# Mutating a minibinder against a Sel1 repeat protein

The target is a Sel1 repeat family protein from Betaproteobacteria: MKPRTVFLALAVFASSVVQAAPDDTSCTPEAVAALDARASQGDFRAQFWRGTQLKMGECGAKDIERANSLFRQSAAQAFPPAVHVLGVILRRDGKDGEAIKYFEQSAQLGYQAGFADLGFTYGL

The starting binder is: QFAGLSRKERLRIQVREYKQMMMQMLEEAEEEESDDDDDDGPDSVAFMRATIEIDLEDLFDMLDRMD

Co-folded model of the target and the binder:
Amino acid sequence: MKPRTVFLALAVFASSVVQAAPDDTSCTPEAVAALDARASQGDFRAQFWRGTQLKMGECGAKDIERANSLFRQSAAQAFPPAVHVLGVILRRDGKDGEAIKYFEQSAQLGYQAGFADLGFTYGL
Amino acid sequence: QFAGLSRKERLRIQVREYKQMMMQMLEEAEEEESDDDDDDGPDSVAFMRATIEIDLEDLFDMLDRMD
């Protein structure tokens, strides 16, 4: 009795999950929840985008306190857009001296908008 | 009497000029991205646009709070 047929048992699942770039601008509930989860795990780009959604009221209601918390977390990781936005938030709150420090930091990181806001804030 | 502009009026002019400069900077960044495959980094056009929108909204909010 001879086994005649040898089947290749492909134990390799063909779906190596190619992680598609997240659609950080999508407003579907699934995309927003995924962005929020990544932000909670410390992803500084997700923190910036989720903060932007909450600040501007995109994809839902505004939540300024949470937006500011996410921007602070992203800025603590030296993400230059978030560092700049933290300066914007502080200037809005009348804390111009503190805002200038963050605009200087973002400019030192090469963020062009930081230079513009330094000059603008000093002219206030 | 003072015939000059008020502080709020000067700030409004400064915000308008700032907006024009930021929109030009964004437009130039968009042109550079369309020329090449370099698409990344913290200064991507999408992050810059979002930062500019946040900045301008808060500046106009400051103007509304001034007397």
């Amino acid at each position: 009795m001879k086994p005649r047929t040898v089947f290749l048992a492909l134990a390799v699942f063909a779906s190596s999950v190619v992680q598609a770039a997240p659609d950080d601008t999508s407003c579907t509930p699934e995309a927003v929840a995924a962005l929020d989860a990544r932000a909670s795990q410390g992803d500084f780009r997700a923190q910036f985008w989720r903060g932007t959604q909450l600040k501007m009221g995109e994809c839902g209601a505004k939540d300024i306190e949470r937006a500011n918390s996410l921007f602070r977390q992203s800025a603590a990781q030296a993400f230059p857009p978030a560092v700049h936005v933290l300066g914007v938030i502080l200037r809005r709150d009348g804390k111009d001296g503190e805002a200038i420090k963050y605009f200087e930091q973002s400019a030192q990181l090469g963020y062009q908008a930081g230079f513009a806001d330094l000059g603008f804030t000093y002219g206030l | 009497q003072f015939a000059g502009l008020s502080r709020k009026e000067r700030l409004r002019i400064q915000v308008r000029e700032y907006k024009q400069m930021m929109m030009q900077m964004l437009e130039e960044a968009e042109e550079e991205e369309s020329d090449d495959d370099d698409d990344d980094g913290p200064d991507s056009v999408a992050f810059m646009r979002a930062t500019i929108e946040i900045d301008l909204e808060d500046l106009f909010d400051m103007l509304d709070r001034m007397d």

All structures and changes in binding described here are computed predictions, with no measurement to confirm them.

## Across the two binder helices

Binder F47, in the second helix, nestles among target R45, F48, W49, F79 and P81. Is F47D predicted to compromise binding?

Result: Yes, it is. The mutant cannot be placed reliably on the target, probably because a small, charged side chain cannot fill this largely aromatic pocket.

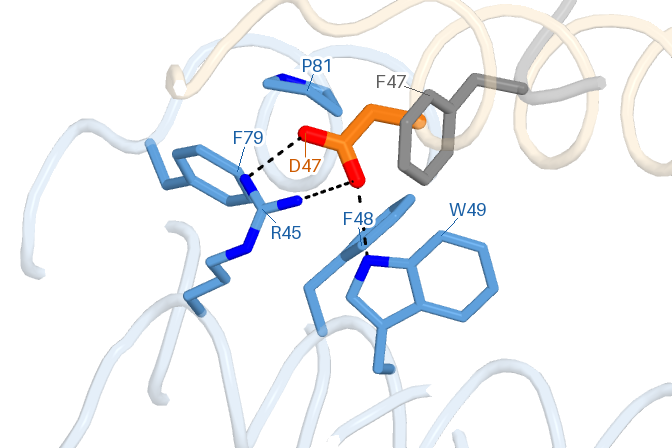
F47D beside target R45, F48, W49, F79 and P81, with the old side chain gray, the new one orange and target residues blue. These views use one predicted model apiece and draw its polar contacts as dashes; a bond that most other predictions lack is treated as absent in the text.

In the first helix, binder V15 touches target F120, while Y18 meets A116, D117 and F120 and hydrogen-bonds to D117. Binder P42, in the second, touches target P80. Is predicted binding preserved with V15I, Y18H and P42A together?

Result: No, it is reduced. The binder shifts: I15 meets target Y122, H18 touches L118 and hydrogen-bonds to Y122, and A42 has no lasting partner. Binder M21 and L59 lose target A116 and F120. The new position may fit less well, but no single mutation can be blamed.

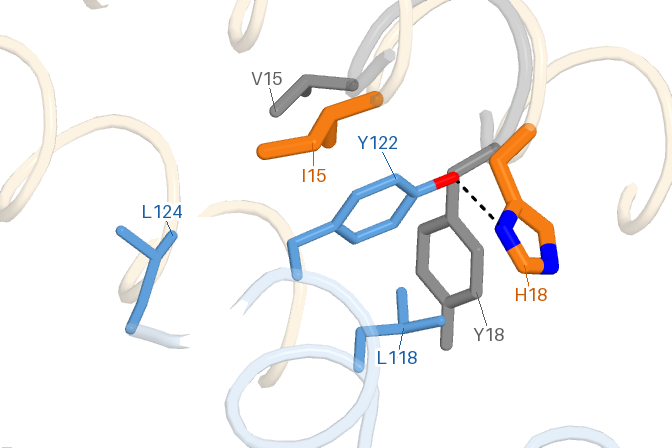
Y18H and V15I near target L118, Y122 and L124, with the old binder laid onto the new pose.

Binder D58, in the second helix, forms a salt bridge with target K55 and touches V88 and R92. Would D58Q be expected to make a better binder?

Result: No, a far poorer one, with no dependable pose. Glutamine is longer and uncharged, so this positive patch likely needs the compact acid.

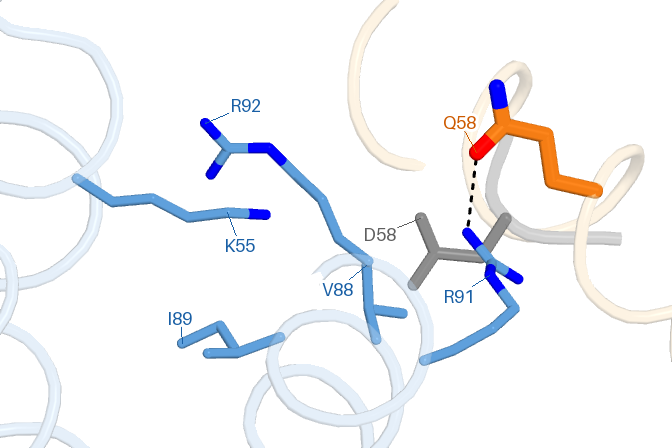
D58Q with target K55, V88, I89, R91 and R92.

Binder Y18 lies against target A116, D117 and F120, hydrogen-bonding to D117. With Y18H alone, is the predicted binder stronger or weaker?

Result: Stronger, and this mutant becomes the parent sequence. Histidine keeps the same partners and the hydrogen bond, though binder M22 loses target A113. The smaller ring may sit more comfortably beside D117, but the contacts do not settle the reason.

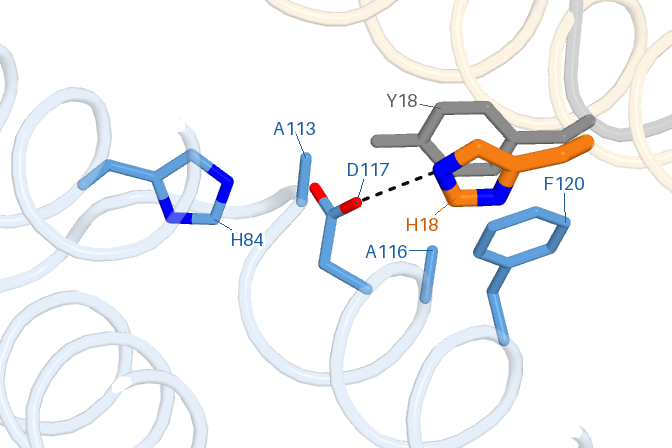
Y18H with target H84, A113, A116, D117 and F120.

## Around target Y111

Binder T51, in the second helix, touches target F48, P81, V85 and Y111, with a hydrogen bond to Y111. Does T51F compromise predicted binding?

Result: Yes, severely, and no reliable complex emerges. The site is probably too cramped for a phenyl ring.

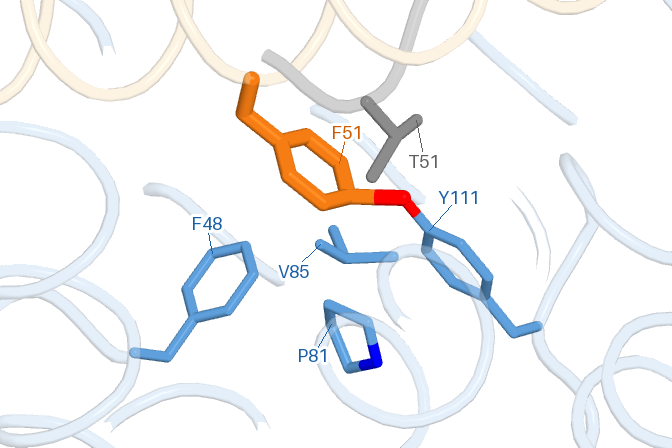
T51F among target F48, P81, V85 and Y111.

Binder L11, in the first helix, grazes target F120 and L124. In the second, M48 brushes target Y111 and Q112, and L59 rests on F120. Does modelled binding survive L11E, M48W and L59H together?

Result: No, it falls sharply. Yet E11 touches target L124, W48 covers Y111, Q112 and A113, and H59 keeps F120. Polar groups against greasy L124 and F120 may be costly, but the three effects cannot be separated.

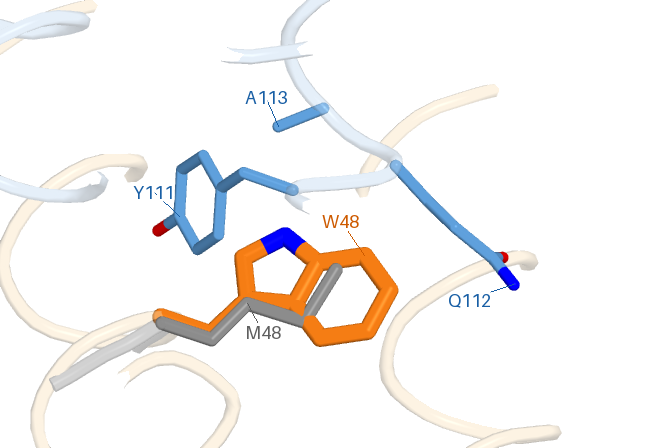
M48W with target Y111, Q112 and A113.

Binder M48 has only a light hold on target Y111 and Q112. Is M48Y predicted to be the better binder?

Result: No, it is on par with the parent sequence, which stays. Tyrosine leans on target Y111 and A113, and binder R65 hydrogen-bonds to the backbone of target R92. Extra contact here seems to earn little.

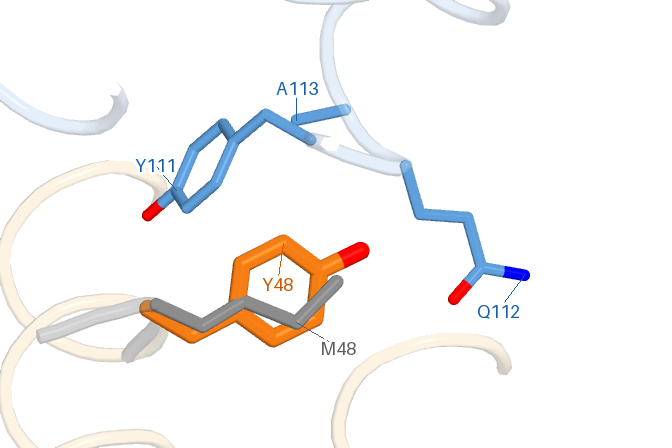
M48Y with target Y111, Q112 and A113.

M48T puts a small polar residue at the same light contact with target Y111 and Q112. Is the expected binding stronger or weaker?

Result: Neither; it is equivalent, and M48 stays. Threonine only skims target Y111, while binder Q14 gains F120. Tolerance of both large and small residues suggests that position 48 carries little load.

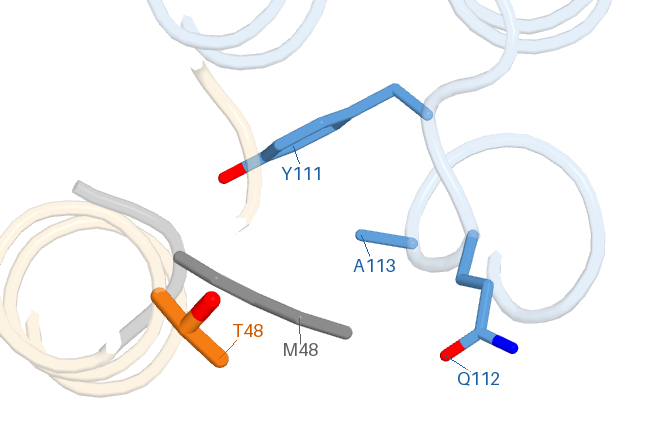
M48T with target Y111, Q112 and A113.

## Along the second helix and across to the first

Binder E57 lies against target M56. Is E57H predicted to compromise binding?

Result: No, it is an improvement and joins the parent sequence. Histidine still touches M56, while binder Q14 and M62 gain target F120 and R92, respectively. Shedding a negative charge may help, but the local contacts offer no clear explanation.

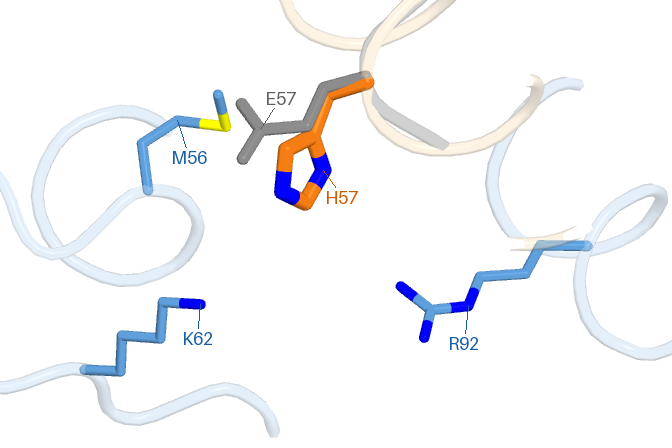
E57H with target M56, K62 and R92.

Binder F47 still sits among target R45, F48, W49, F79 and P81. Is predicted binding preserved when F47D is made in the updated parent sequence?

Result: No, it is reduced. This time the aspartate forms a salt bridge with R45, hydrogen-bonds to W49 and touches P81. These polar links apparently cannot repay the lost aromatic packing, including that with F48 and F79.

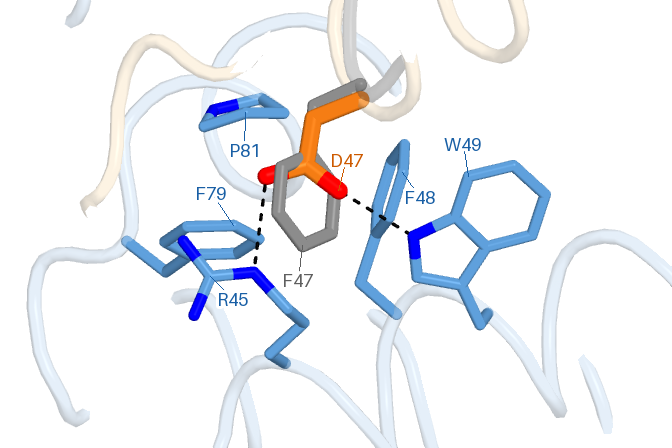
F47D with target R45, F48, W49, F79 and P81.

Binder H18 touches target A116, D117 and F120 and hydrogen-bonds to D117. Binder I54 fits among target T52, K55, M56 and V85, and L59 meets F120. Do H18T, I54N and L59E together give a better binder in the prediction?

Result: No, a much poorer one that finds no trustworthy placement. Removing a ring and making two hydrophobic residues polar plausibly undermines both helices' grip, though each mutation's share is unknown.

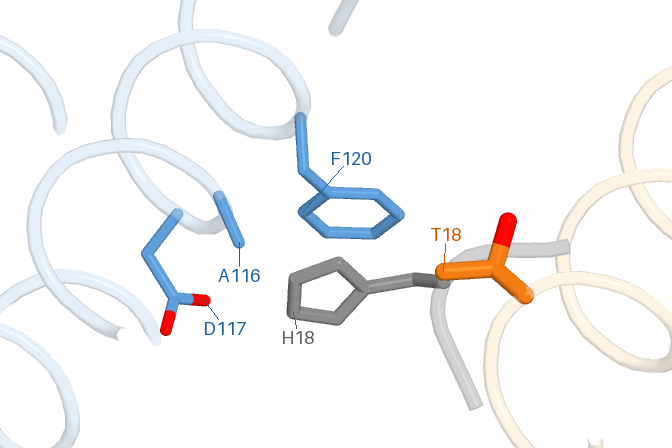
H18T near target A116, D117 and F120, with the mutant laid onto the earlier design's pose.

Binder V15 touches target F120, and binder E53 sits near the like-charged target E58. Binder D55 touches target V88 and pairs with R91, close to the acidic D117. Which describes the V15I, E53K and D55E mutant, a stronger predicted binder or a weaker one?

Result: A stronger one, and all three mutations enter the parent sequence. K53 touches target M56 and forms a salt bridge with E58, while I15 and E55 keep their predecessors' partners. Losses include the bond from binder T51 to target Y111 and the salt bridge from D58 to R92. Turning repulsion into attraction is a plausible cause of the gain, but E53K is not tested alone.

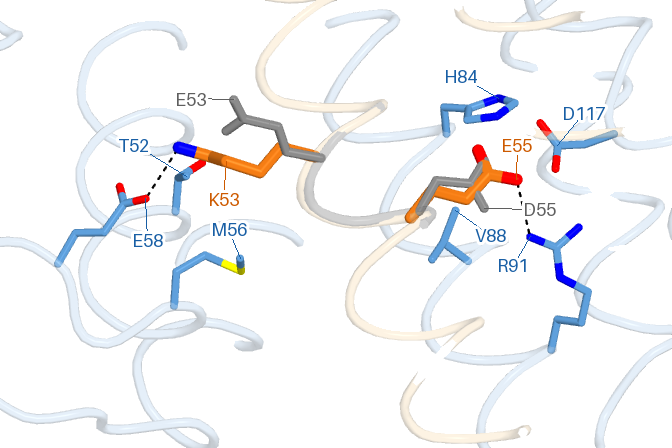
D55E and E53K with target M56, E58, V88, R91 and D117.

## The first helix

Binder I15 rests against target F120. Does I15P compromise modelled binding?

Result: Yes, greatly. Proline makes no sustained contact with the target. It lacks a backbone NH, so it probably distorts the helix as well as giving up F120.

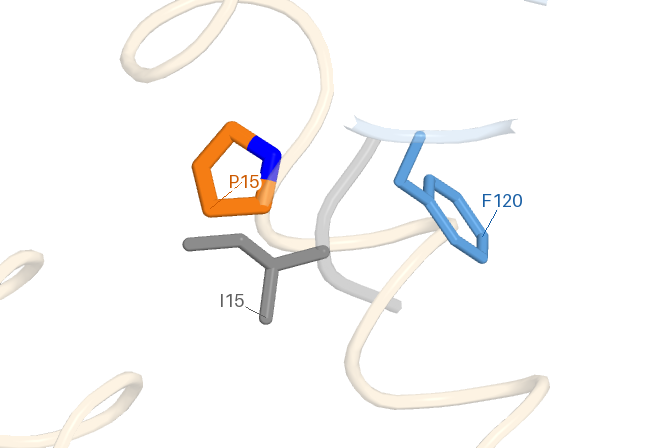
I15P beside target F120.

Binder L11 just reaches target L124, while in the other helix T51 touches target H84 and Y111, and H57 touches M56. Is binding expected to hold with L11F, T51V and H57S?

Result: Yes, essentially, and the parent sequence stays. F11 settles on target L124, V51 adds F48, P81 and V85, and S57 keeps M56, but binder I15 loses F120. The effects may be small or may cancel.

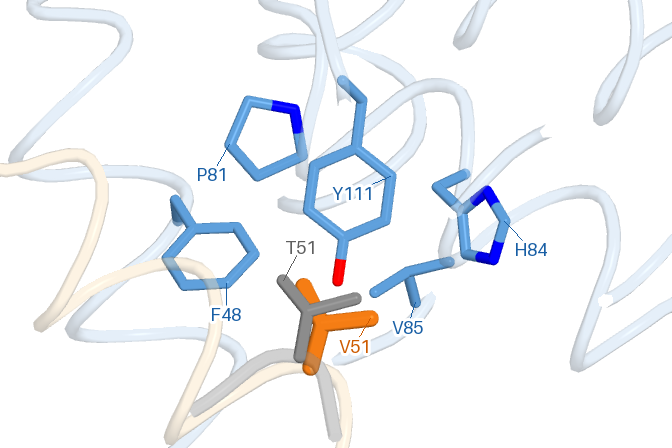
T51V with target F48, P81, H84, V85 and Y111.

Binder E17 has no regular partner on the target. Does E17G make a better predicted binder?

Result: No, the two are on par, so E17 stays. Glycine makes no contact either, and although it often destabilizes helices, no cost shows here.

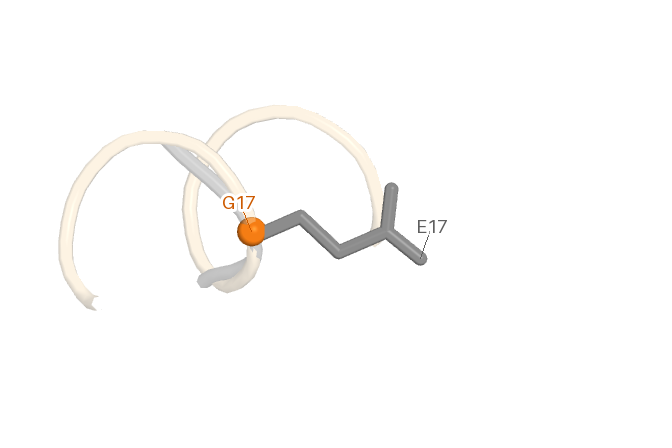
E17G, with no target residue close enough to be drawn.

## The rim and centre of the interface

Binder M22, in the first helix, grazes target D117. In the second, D43 grazes target R45, and M48 touches Y111 and Q112. Is the M22L, D43A and M48T mutant predicted to bind more strongly or more weakly?

Result: Neither, and the parent sequence is kept. L22 brushes target A113 and D117, A43 loses touch, and T48 skims Y111. These positions appear to be peripheral.

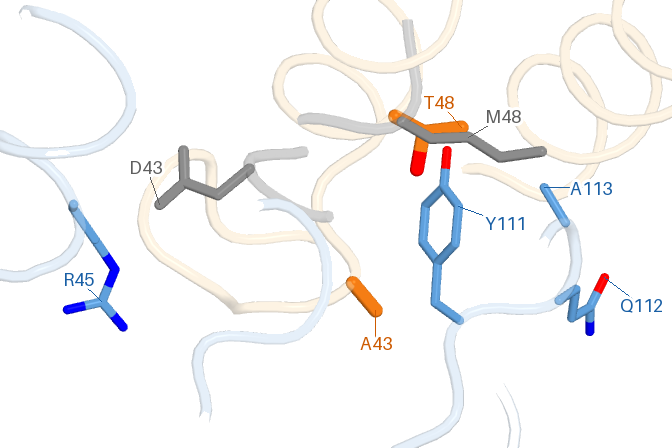
M48T and D43A with target R45, Y111, Q112 and A113.

Binder I54 nestles among target T52, K55, M56, F71 and V85. Binder E55 and D58 both touch target V88 and form salt bridges with R91 and K55, respectively, and D58 also meets R92. Do I54L, E55Q and D58M compromise predicted binding?

Result: Yes, drastically, leaving no credible pose. Neutralizing both acids is a likely cause, in keeping with D58Q, though the altered shape at 54 may contribute.

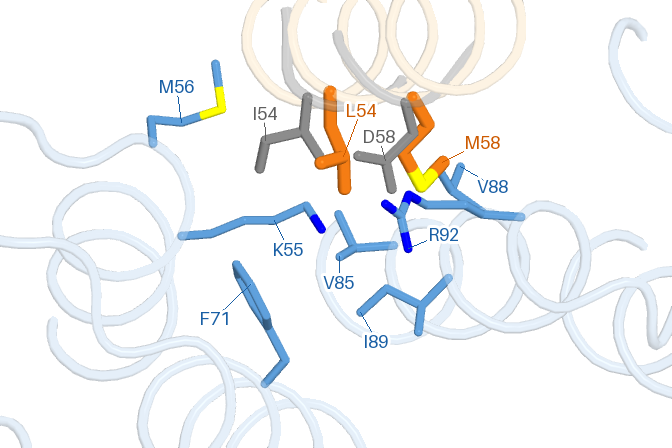
I54L and D58M near target K55, M56, F71, V85, V88 and R92, with the mutant laid onto the earlier design's pose.

Binder T51 touches target H84 and Y111. Is computed binding preserved with T51V alone?

Result: Yes, essentially, and T51 stays. Valine keeps both partners and adds target F48, P81 and V85. It resembles threonine in shape, so size seems to matter more here than the hydroxyl group.

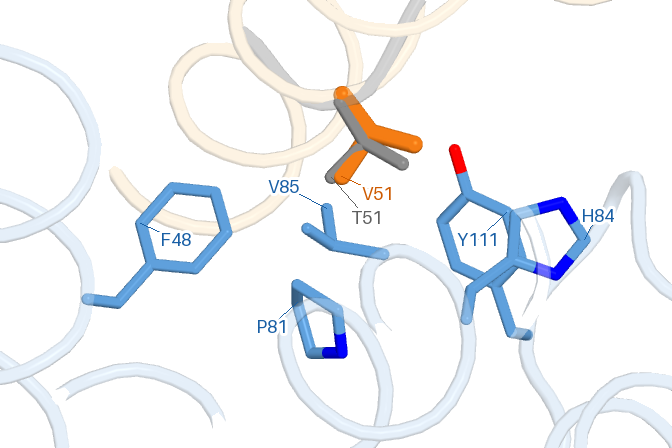
T51V with target F48, P81, H84, V85 and Y111.

## What the target wants

The best design carries V15I, Y18H, E53K, D55E and E57H. It has a confidently modelled interface and is predicted to bind far better than the starting binder.

Its sequence is: QFAGLSRKERLRIQIREHKQMMMQMLEEAEEEESDDDDDDGPDSVAFMRATIKIELHDLFDMLDRMD

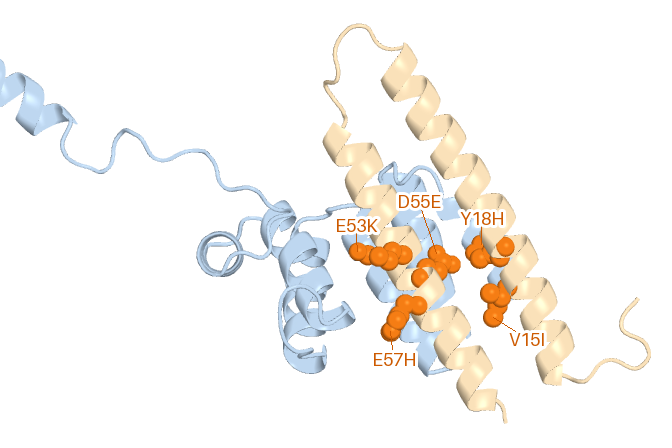
The final complex, with the target pale blue, the binder pale orange and side chains that differ from the start as orange spheres.

On the second helix, the predictions favor aromatic F47 in the pocket around target F48 and W49, a small branched threonine or valine at 51, and acidic D58 facing target K55 and R92. Histidine is preferred to glutamate at 57. The best design also has hydrophobic I54 and L59, an acid at 55 for target R91 and a lysine at 53 for target E58, although these are varied only in combinations.

On the first helix, the predictions favor histidine over tyrosine at 18, beside target D117, and valine or isoleucine at 15 against F120. Binder positions 17 and 48 appear tolerant, as do 22 and 43 in a joint test.

The changes to avoid are aspartate at 47, a bulky ring at 51, loss of the acid at 58 and proline at 15. Additional contacts do not in themselves improve predicted binding, which seems to depend more on matching size and charge to each patch.